# Fitting a nanobody to ribosome-binding factor A

The nanobody in this post covers a patch of beta strands, with neighbouring loops and helices, on ribosome-binding factor A from *Gemella*. The surface mixes hydrophobic, polar and charged side chains. All structures and outcomes here are computed, and none has been checked by experiment.

Target: MSELRVNRLAEQIKKEITYVLATKVKNHDLGFVTVTEVALTGDYSQAKVFYTVLGGEREKEKTKEAFKKIKGFVKSEVAKKIKIRKFPELIFQYDTTAEYALHIESLIASVSKKENNEE

Starting binder: QLQLVESGGGLVQPGGSLRLSCAASGFTFELYNMAWVRQPHGKGLEYIATINFNGSKKYYSDSVKGRFTISRDNAKNTLYLQMNSLKPEDTAMYYCARLQDDGSISDEYKGQGTQVTVSS

A model of the two together, with the target as the first chain:
């Protein structure tokens, strides 16, 4: 029951963020972004917003930096539409599940790199 | 501080089953994608499976697909791996891992492991 409420709110947040990004954000570096999932904590304190963006690594980095700049604006706009007492902190994260072949390779490479660069 | 503790390993005959558990603490488990990886003795790490934050998406390596099932219980902060139809080549140290924001794993986000031995 409480899990159902969290999931419903997460879907509302997903829809409102998508709308705000498409219609109200003018940041050129955001790129062509798709919000794929929203993970909301049970106490509504944090919402992790998973996204993809069209392009390569340079586009991913531009989008990541753009989210840092627009995070407060997006939160403010969504909060106008979703009236809850505790507004979740928004955390934007690239969704690697859409690239699961590269995701597998990243899992292997990251472990090897950390071992070589450990200080 | 982040802590991942694997359990449930042991000795098993070929064709047998085991269920691994990973108890997580020190982070908001329900916000993170998780993975199982394994390391056969004297070899590098091998990817097994990933699961997204709410368990709705699961991905498996070809070597375990159809035999292993990843799952999670966010209320208990626990990740699971059900291993069926075990083979000698499944013998390895098994690790639970939290995926970093770029989908990678580091030793800082990996547990100490549980040994699975499949002997024929």

Numbering runs sequentially along each chain rather than by an antibody scheme. Each mutant is a binder built from, and compared with, the baseline: the best design so far.

## 1. Y to L at position 59, D to T at 101

Y59 rests against target T97, and D101 against target Q93. Would you keep this mutant or drop it?

Result: Drop it; predicted binding suffers.

No reliable binding pose emerges, and neither mutation can be blamed separately.

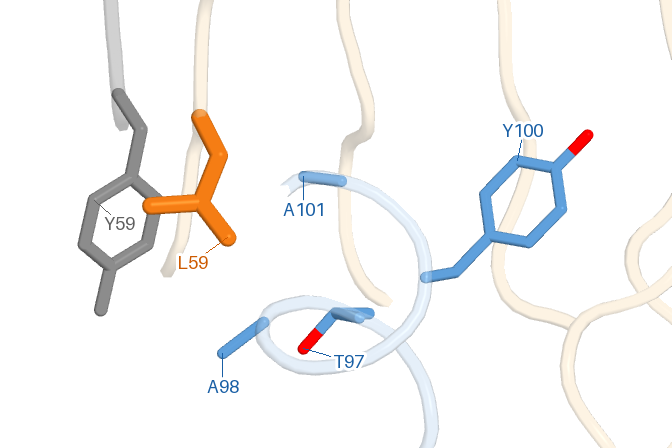
Y (gray) to L (orange) at position 59, with target T97, A98 and Y100 in blue. Here and below, any dashes link polar atoms that lie close in one sampled model; the text follows the consensus of the predictions, so the two can differ.

## 2. K to N at position 57, S to T at 104, E to Q at 108

K57 forms a salt bridge with target E37; the others make no lasting contact. Better, worse or tie?

Result: Worse, in the prediction.

The pose becomes uncertain, possibly because neutral asparagine cannot preserve the charge pair.

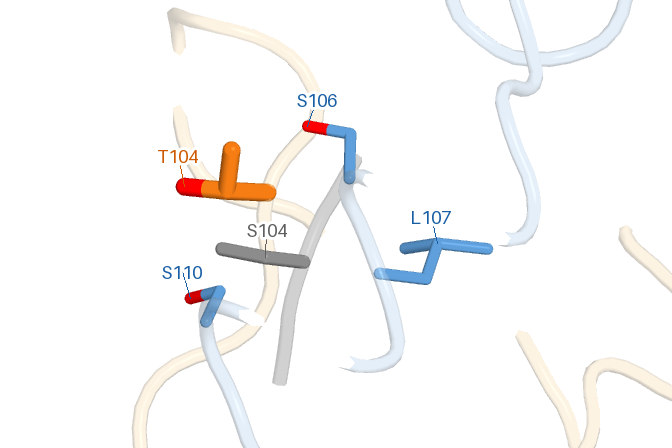
S to T at position 104, with target S106, L107 and S110.

## 3. L to V at position 31

L31 touches target A39, T41, Q46 and K48, and makes a backbone hydrogen bond to that lysine. Does the mutant attach better?

Result: Yes, it is predicted to attach far better, and becomes the baseline.

V31 still touches target A39, T41 and K48. The binder shifts, and its Y32 gains a hydrogen bond to target K48. The shorter side chain probably allows a better seating.

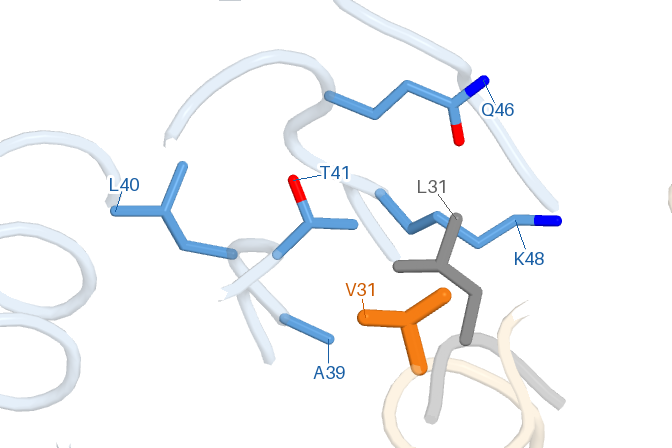
L to V at position 31, with target A39, T41 and K48.

## 4. Y to K at position 32, L to I at 99, D to G at 101

Y32 hydrogen-bonds to target K48, while L99 and D101 make backbone hydrogen bonds to target Q93 and Y94. What is your verdict?

Result: Unfavourable; computed binding falls sharply.

There is no dependable pose. Placing a lysine beside target K48 may add charge repulsion.

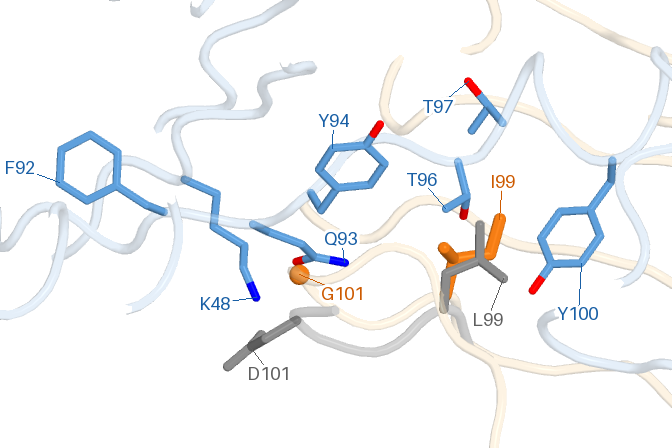
D to G at position 101 and L to I at 99, overlaid on the baseline pose, with target Q93 and Y94.

## 5. F to W at position 53

F53 lies across target E37, V38 and A39. Keep or drop?

Result: Drop it; modelled binding suffers badly.

The binder cannot be placed confidently. The larger ring may not fit with its present neighbours.

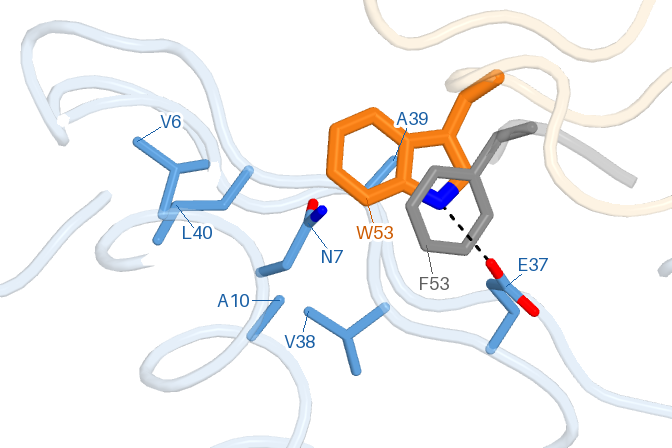
F to W at position 53, with target E37, V38 and A39.

## 6. N to R at position 33

N33 sits against target F50 and T97. Would you tag this better, worse or tie?

Result: Worse, by a large predicted margin.

The pose is unresolved, so contacts cannot explain why arginine fails in this baseline.

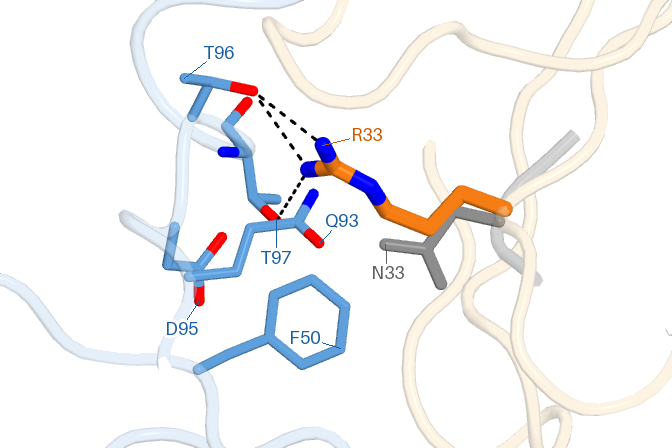
N to R at position 33, with target F50, D95 and T97.

## 7. Y to H at position 59

Y59 leans on target T97 and A98. Does the mutant attach better than before?

Result: No, it is expected to attach far less well.

No trustworthy pose appears. Histidine's smaller, more polar ring may cover this patch poorly.

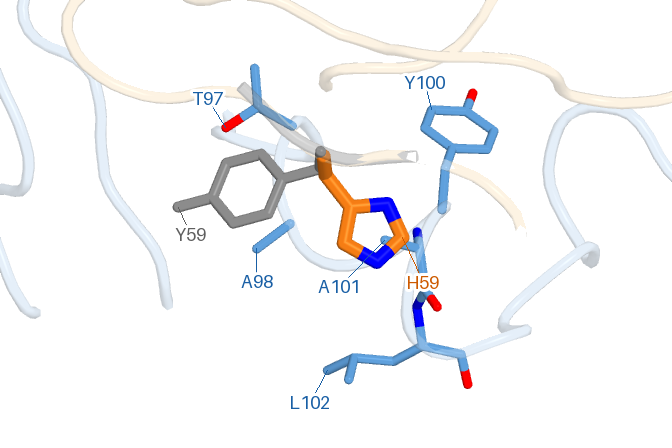
Y to H at position 59, overlaid on the baseline pose, with target T97 and A98.

## 8. T to S at position 28, I to R at 51, G to A at 103

T28 grazes target T41, and I51 grazes target T97. G103 makes backbone hydrogen bonds to target T96 and Y100. Your verdict?

Result: Unfavourable; predicted binding goes down.

S28 still grazes, R51 finds no steady partner, and A103 simply rests on target Y100. The shifted binder also loses hydrogen bonds to target Y94 and T97, perhaps outweighing its new ones.

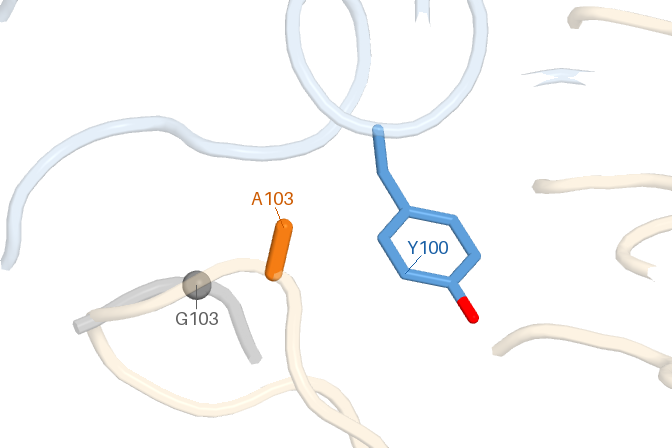
G to A at position 103, with the old binder overlaid on the new pose beside target Y100.

## 9. K to S at position 57, G to F at 103

K57 pairs with target E37, and G103 bonds to target T96 and Y100. Would you keep this one?

Result: Drop it; computed binding suffers heavily.

The pose is unreliable. A lost salt bridge or a bulky ring replacing glycine could be responsible.

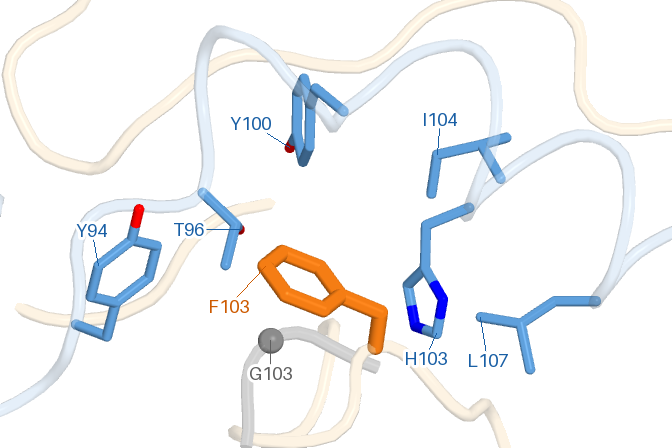
G to F at position 103, with target Y94, T96 and Y100.

## 10. T to Y at position 28, T to L at 50

T28 brushes target T41, while T50 hydrogen-bonds to the backbone of target T97. Better, worse or tie?

Result: Far worse, as modelled.

No convincing pose forms. Both replacements add bulk, which may crowd the interface.

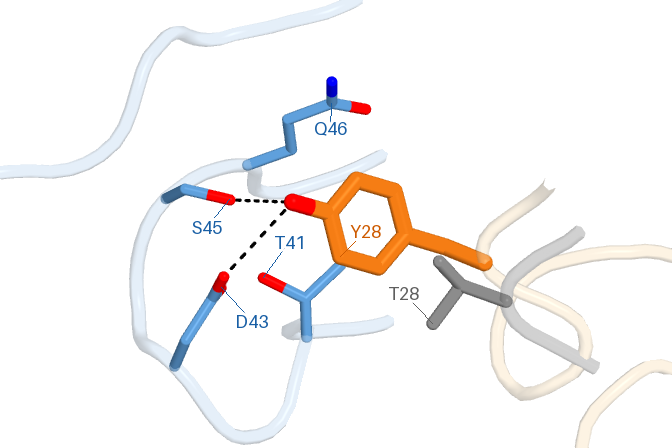
T to Y at position 28, with target T41, D43 and Q46.

## 11. V to I at position 31

V31 nestles among target A39, T41 and K48. Does isoleucine make the binder attach better?

Result: No, it is predicted to attach less well.

I31 touches the same residues, so contacts don't explain the loss. With leucine also trailing valine, size seems to matter.

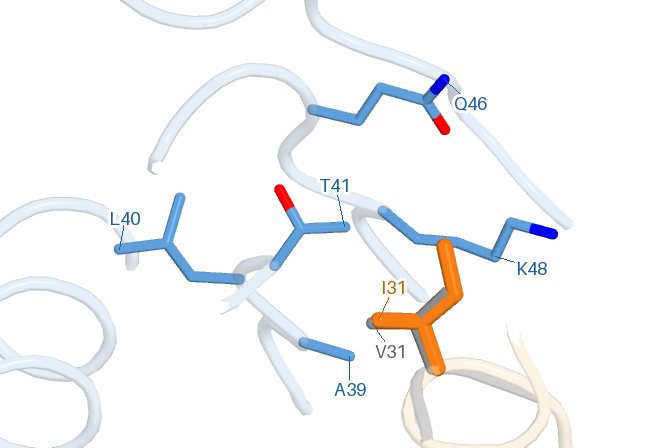
V to I at position 31, with target A39, T41 and K48.

## 12. Y to E at position 32, N to R at 33, F to W at 53

Y32 bonds to target K48, N33 touches target F50 and T97, and F53 covers target E37 through A39. What verdict would you give?

Result: Favourable; predicted binding goes up, making this the baseline.

In a shifted pose, E32 forms a salt bridge with target K48, and R33 with target E37 and D95. W53 extends to target L40 and the target helix bearing V6, N7 and A10. Since R33 and W53 each fail alone, the mutations appear to depend on their company, perhaps because the new pose accommodates both large side chains.

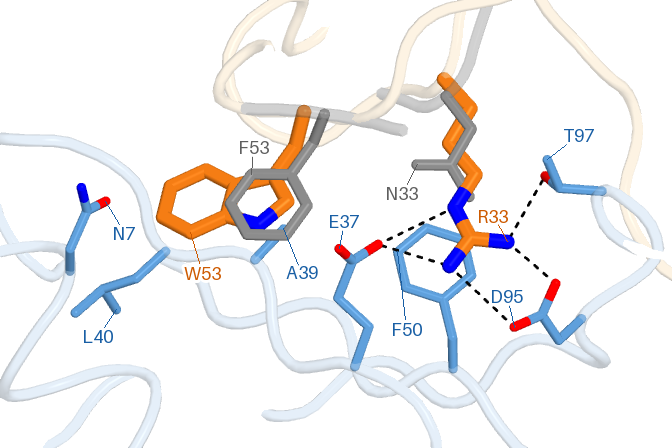
F to W at position 53 and N to R at 33, with target N7, E37, F50 and D95.

## 13. L to F at position 99, Q to T at 100

L99 contacts target Y100, while binder Q100 skims target Q93 and T96. Keep or drop?

Result: Keep it as the new baseline; modelled binding improves.

F99 meets target Y100 and makes a backbone hydrogen bond to target Q93, which binder T100 only skims. As the pose shifts, R33 loses its bridge to target E37, but D102 pairs with target K64, and backbone bonds form to target Y94 and T96. Aromatic packing may help position this binder loop.

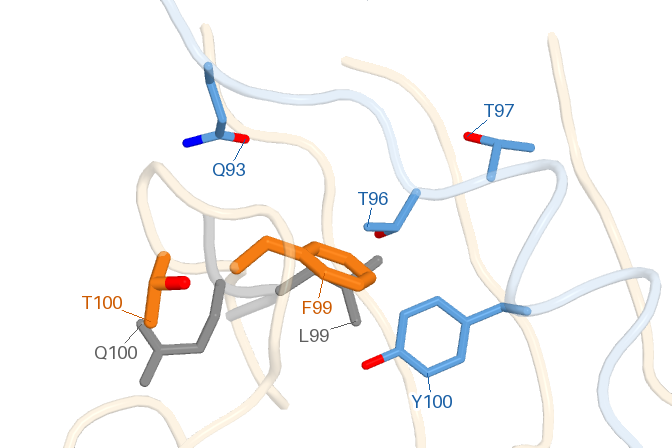
L to F at position 99 and Q to T at 100, with target Q93, T96 and Y100.

## 14. W to L at position 53, F to E at 99, I to F at 105

W53 spans the target's helix and strand; F99 and I105 both touch target Y100. Better, worse or tie?

Result: Much worse in predicted binding.

The binder finds no clear pose. Shrinking one hydrophobic contact and charging another plausibly undermines packing.

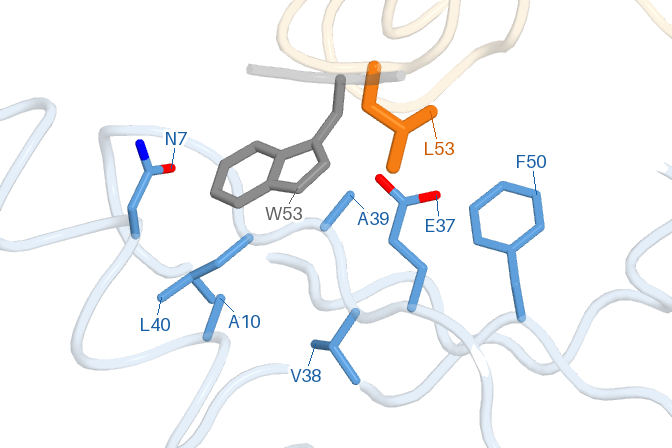
W to L at position 53, with target N7, A10 and E37.

## 15. D to T at position 101

D101 bonds backbone to backbone with target Y94. Does the mutant attach better?

Result: No, about as before in the prediction, so the baseline stays.

T101 keeps that bond, presumably because it needs no side-chain atoms.

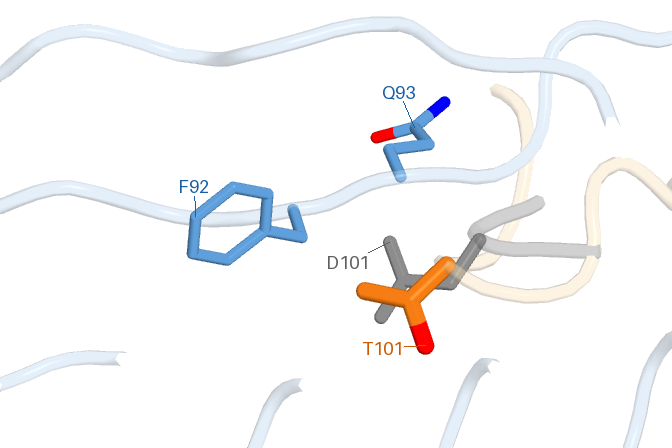
D to T at position 101, with target F92 and Q93.

## 16. E to I at position 30, D to S at 101, I to A at 105

E30 touches target T41 and bonds to target G42's backbone. D101 bonds to target Y94, and I105 holds target Y100. Your verdict?

Result: Unfavourable; computed binding drops steeply.

The binder shifts. I30 touches target T41, S101 touches target Q93, and A105 loses steady contact. All three positions give up hydrogen bonds, which likely contributes.

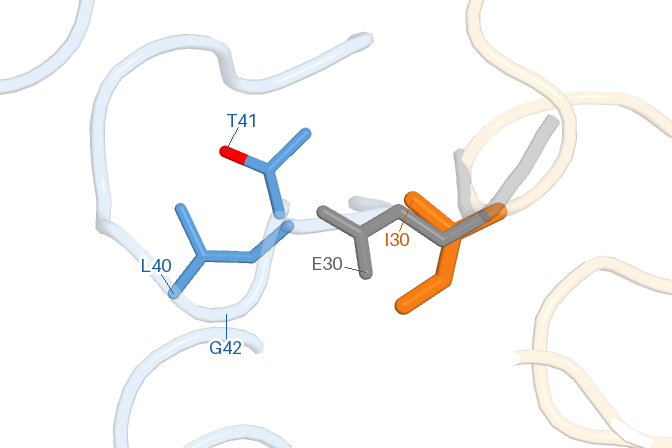
E to I at position 30, with target L40, T41 and G42.

## 17. Y to H at position 59, F to L at 99

Y59 rests on target T97; F99 engages target Q93 and Y100. Keep or drop?

Result: Drop it; predicted binding suffers.

H59 loses steady contact, and L99 hardly reaches target Y100. The shifted binder also loses bonds to target Y94 and K64, suggesting the larger rings help hold it in place.

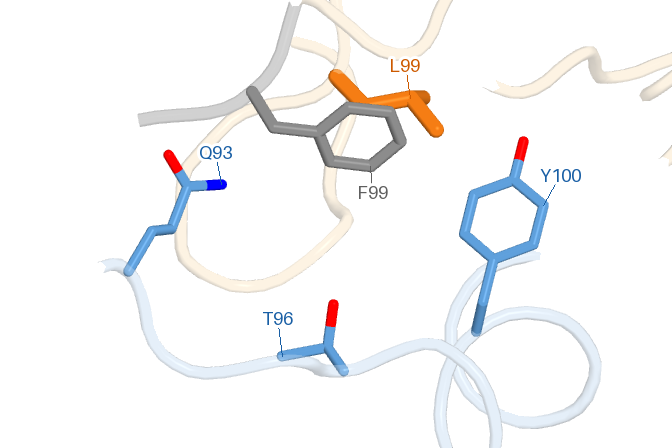
F to L at position 99, with target Q93, T96 and Y100.

## What this target wants

The best design is mutant 13, predicted to bind far better than the start. It carries V31, E32, R33, W53, F99 and T100.

Final binder: QLQLVESGGGLVQPGGSLRLSCAASGFTFEVERMAWVRQPHGKGLEYIATINWNGSKKYYSDSVKGRFTISRDNAKNTLYLQMNSLKPEDTAMYYCARFTDDGSISDEYKGQGTQVTVSS

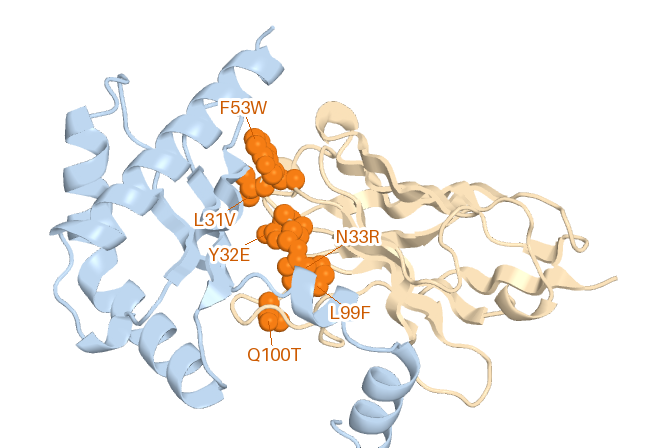
The final complex, with the target pale blue, the binder pale orange and changed side chains as orange spheres.

The predictions favour a small hydrophobic valine at binder position 31, the clearest single gain. They favour E32, R33 and W53 as a set: an acid facing target K48, a base facing target D95, and a broad ring spanning strand and helix. They also favour tyrosine at 59 against target T97, and the hydrophobic F99 and I105 against target Y100, though those last two are never changed alone. Binder position 101 bonds through its backbone and tolerates threonine.

Avoid larger side chains at 31, histidine at 59, and R33 or W53 introduced alone. More tentatively, since the evidence comes from combined mutations, the predictions favour keeping the binder's hydrogen-bonding E30 and its compact G103.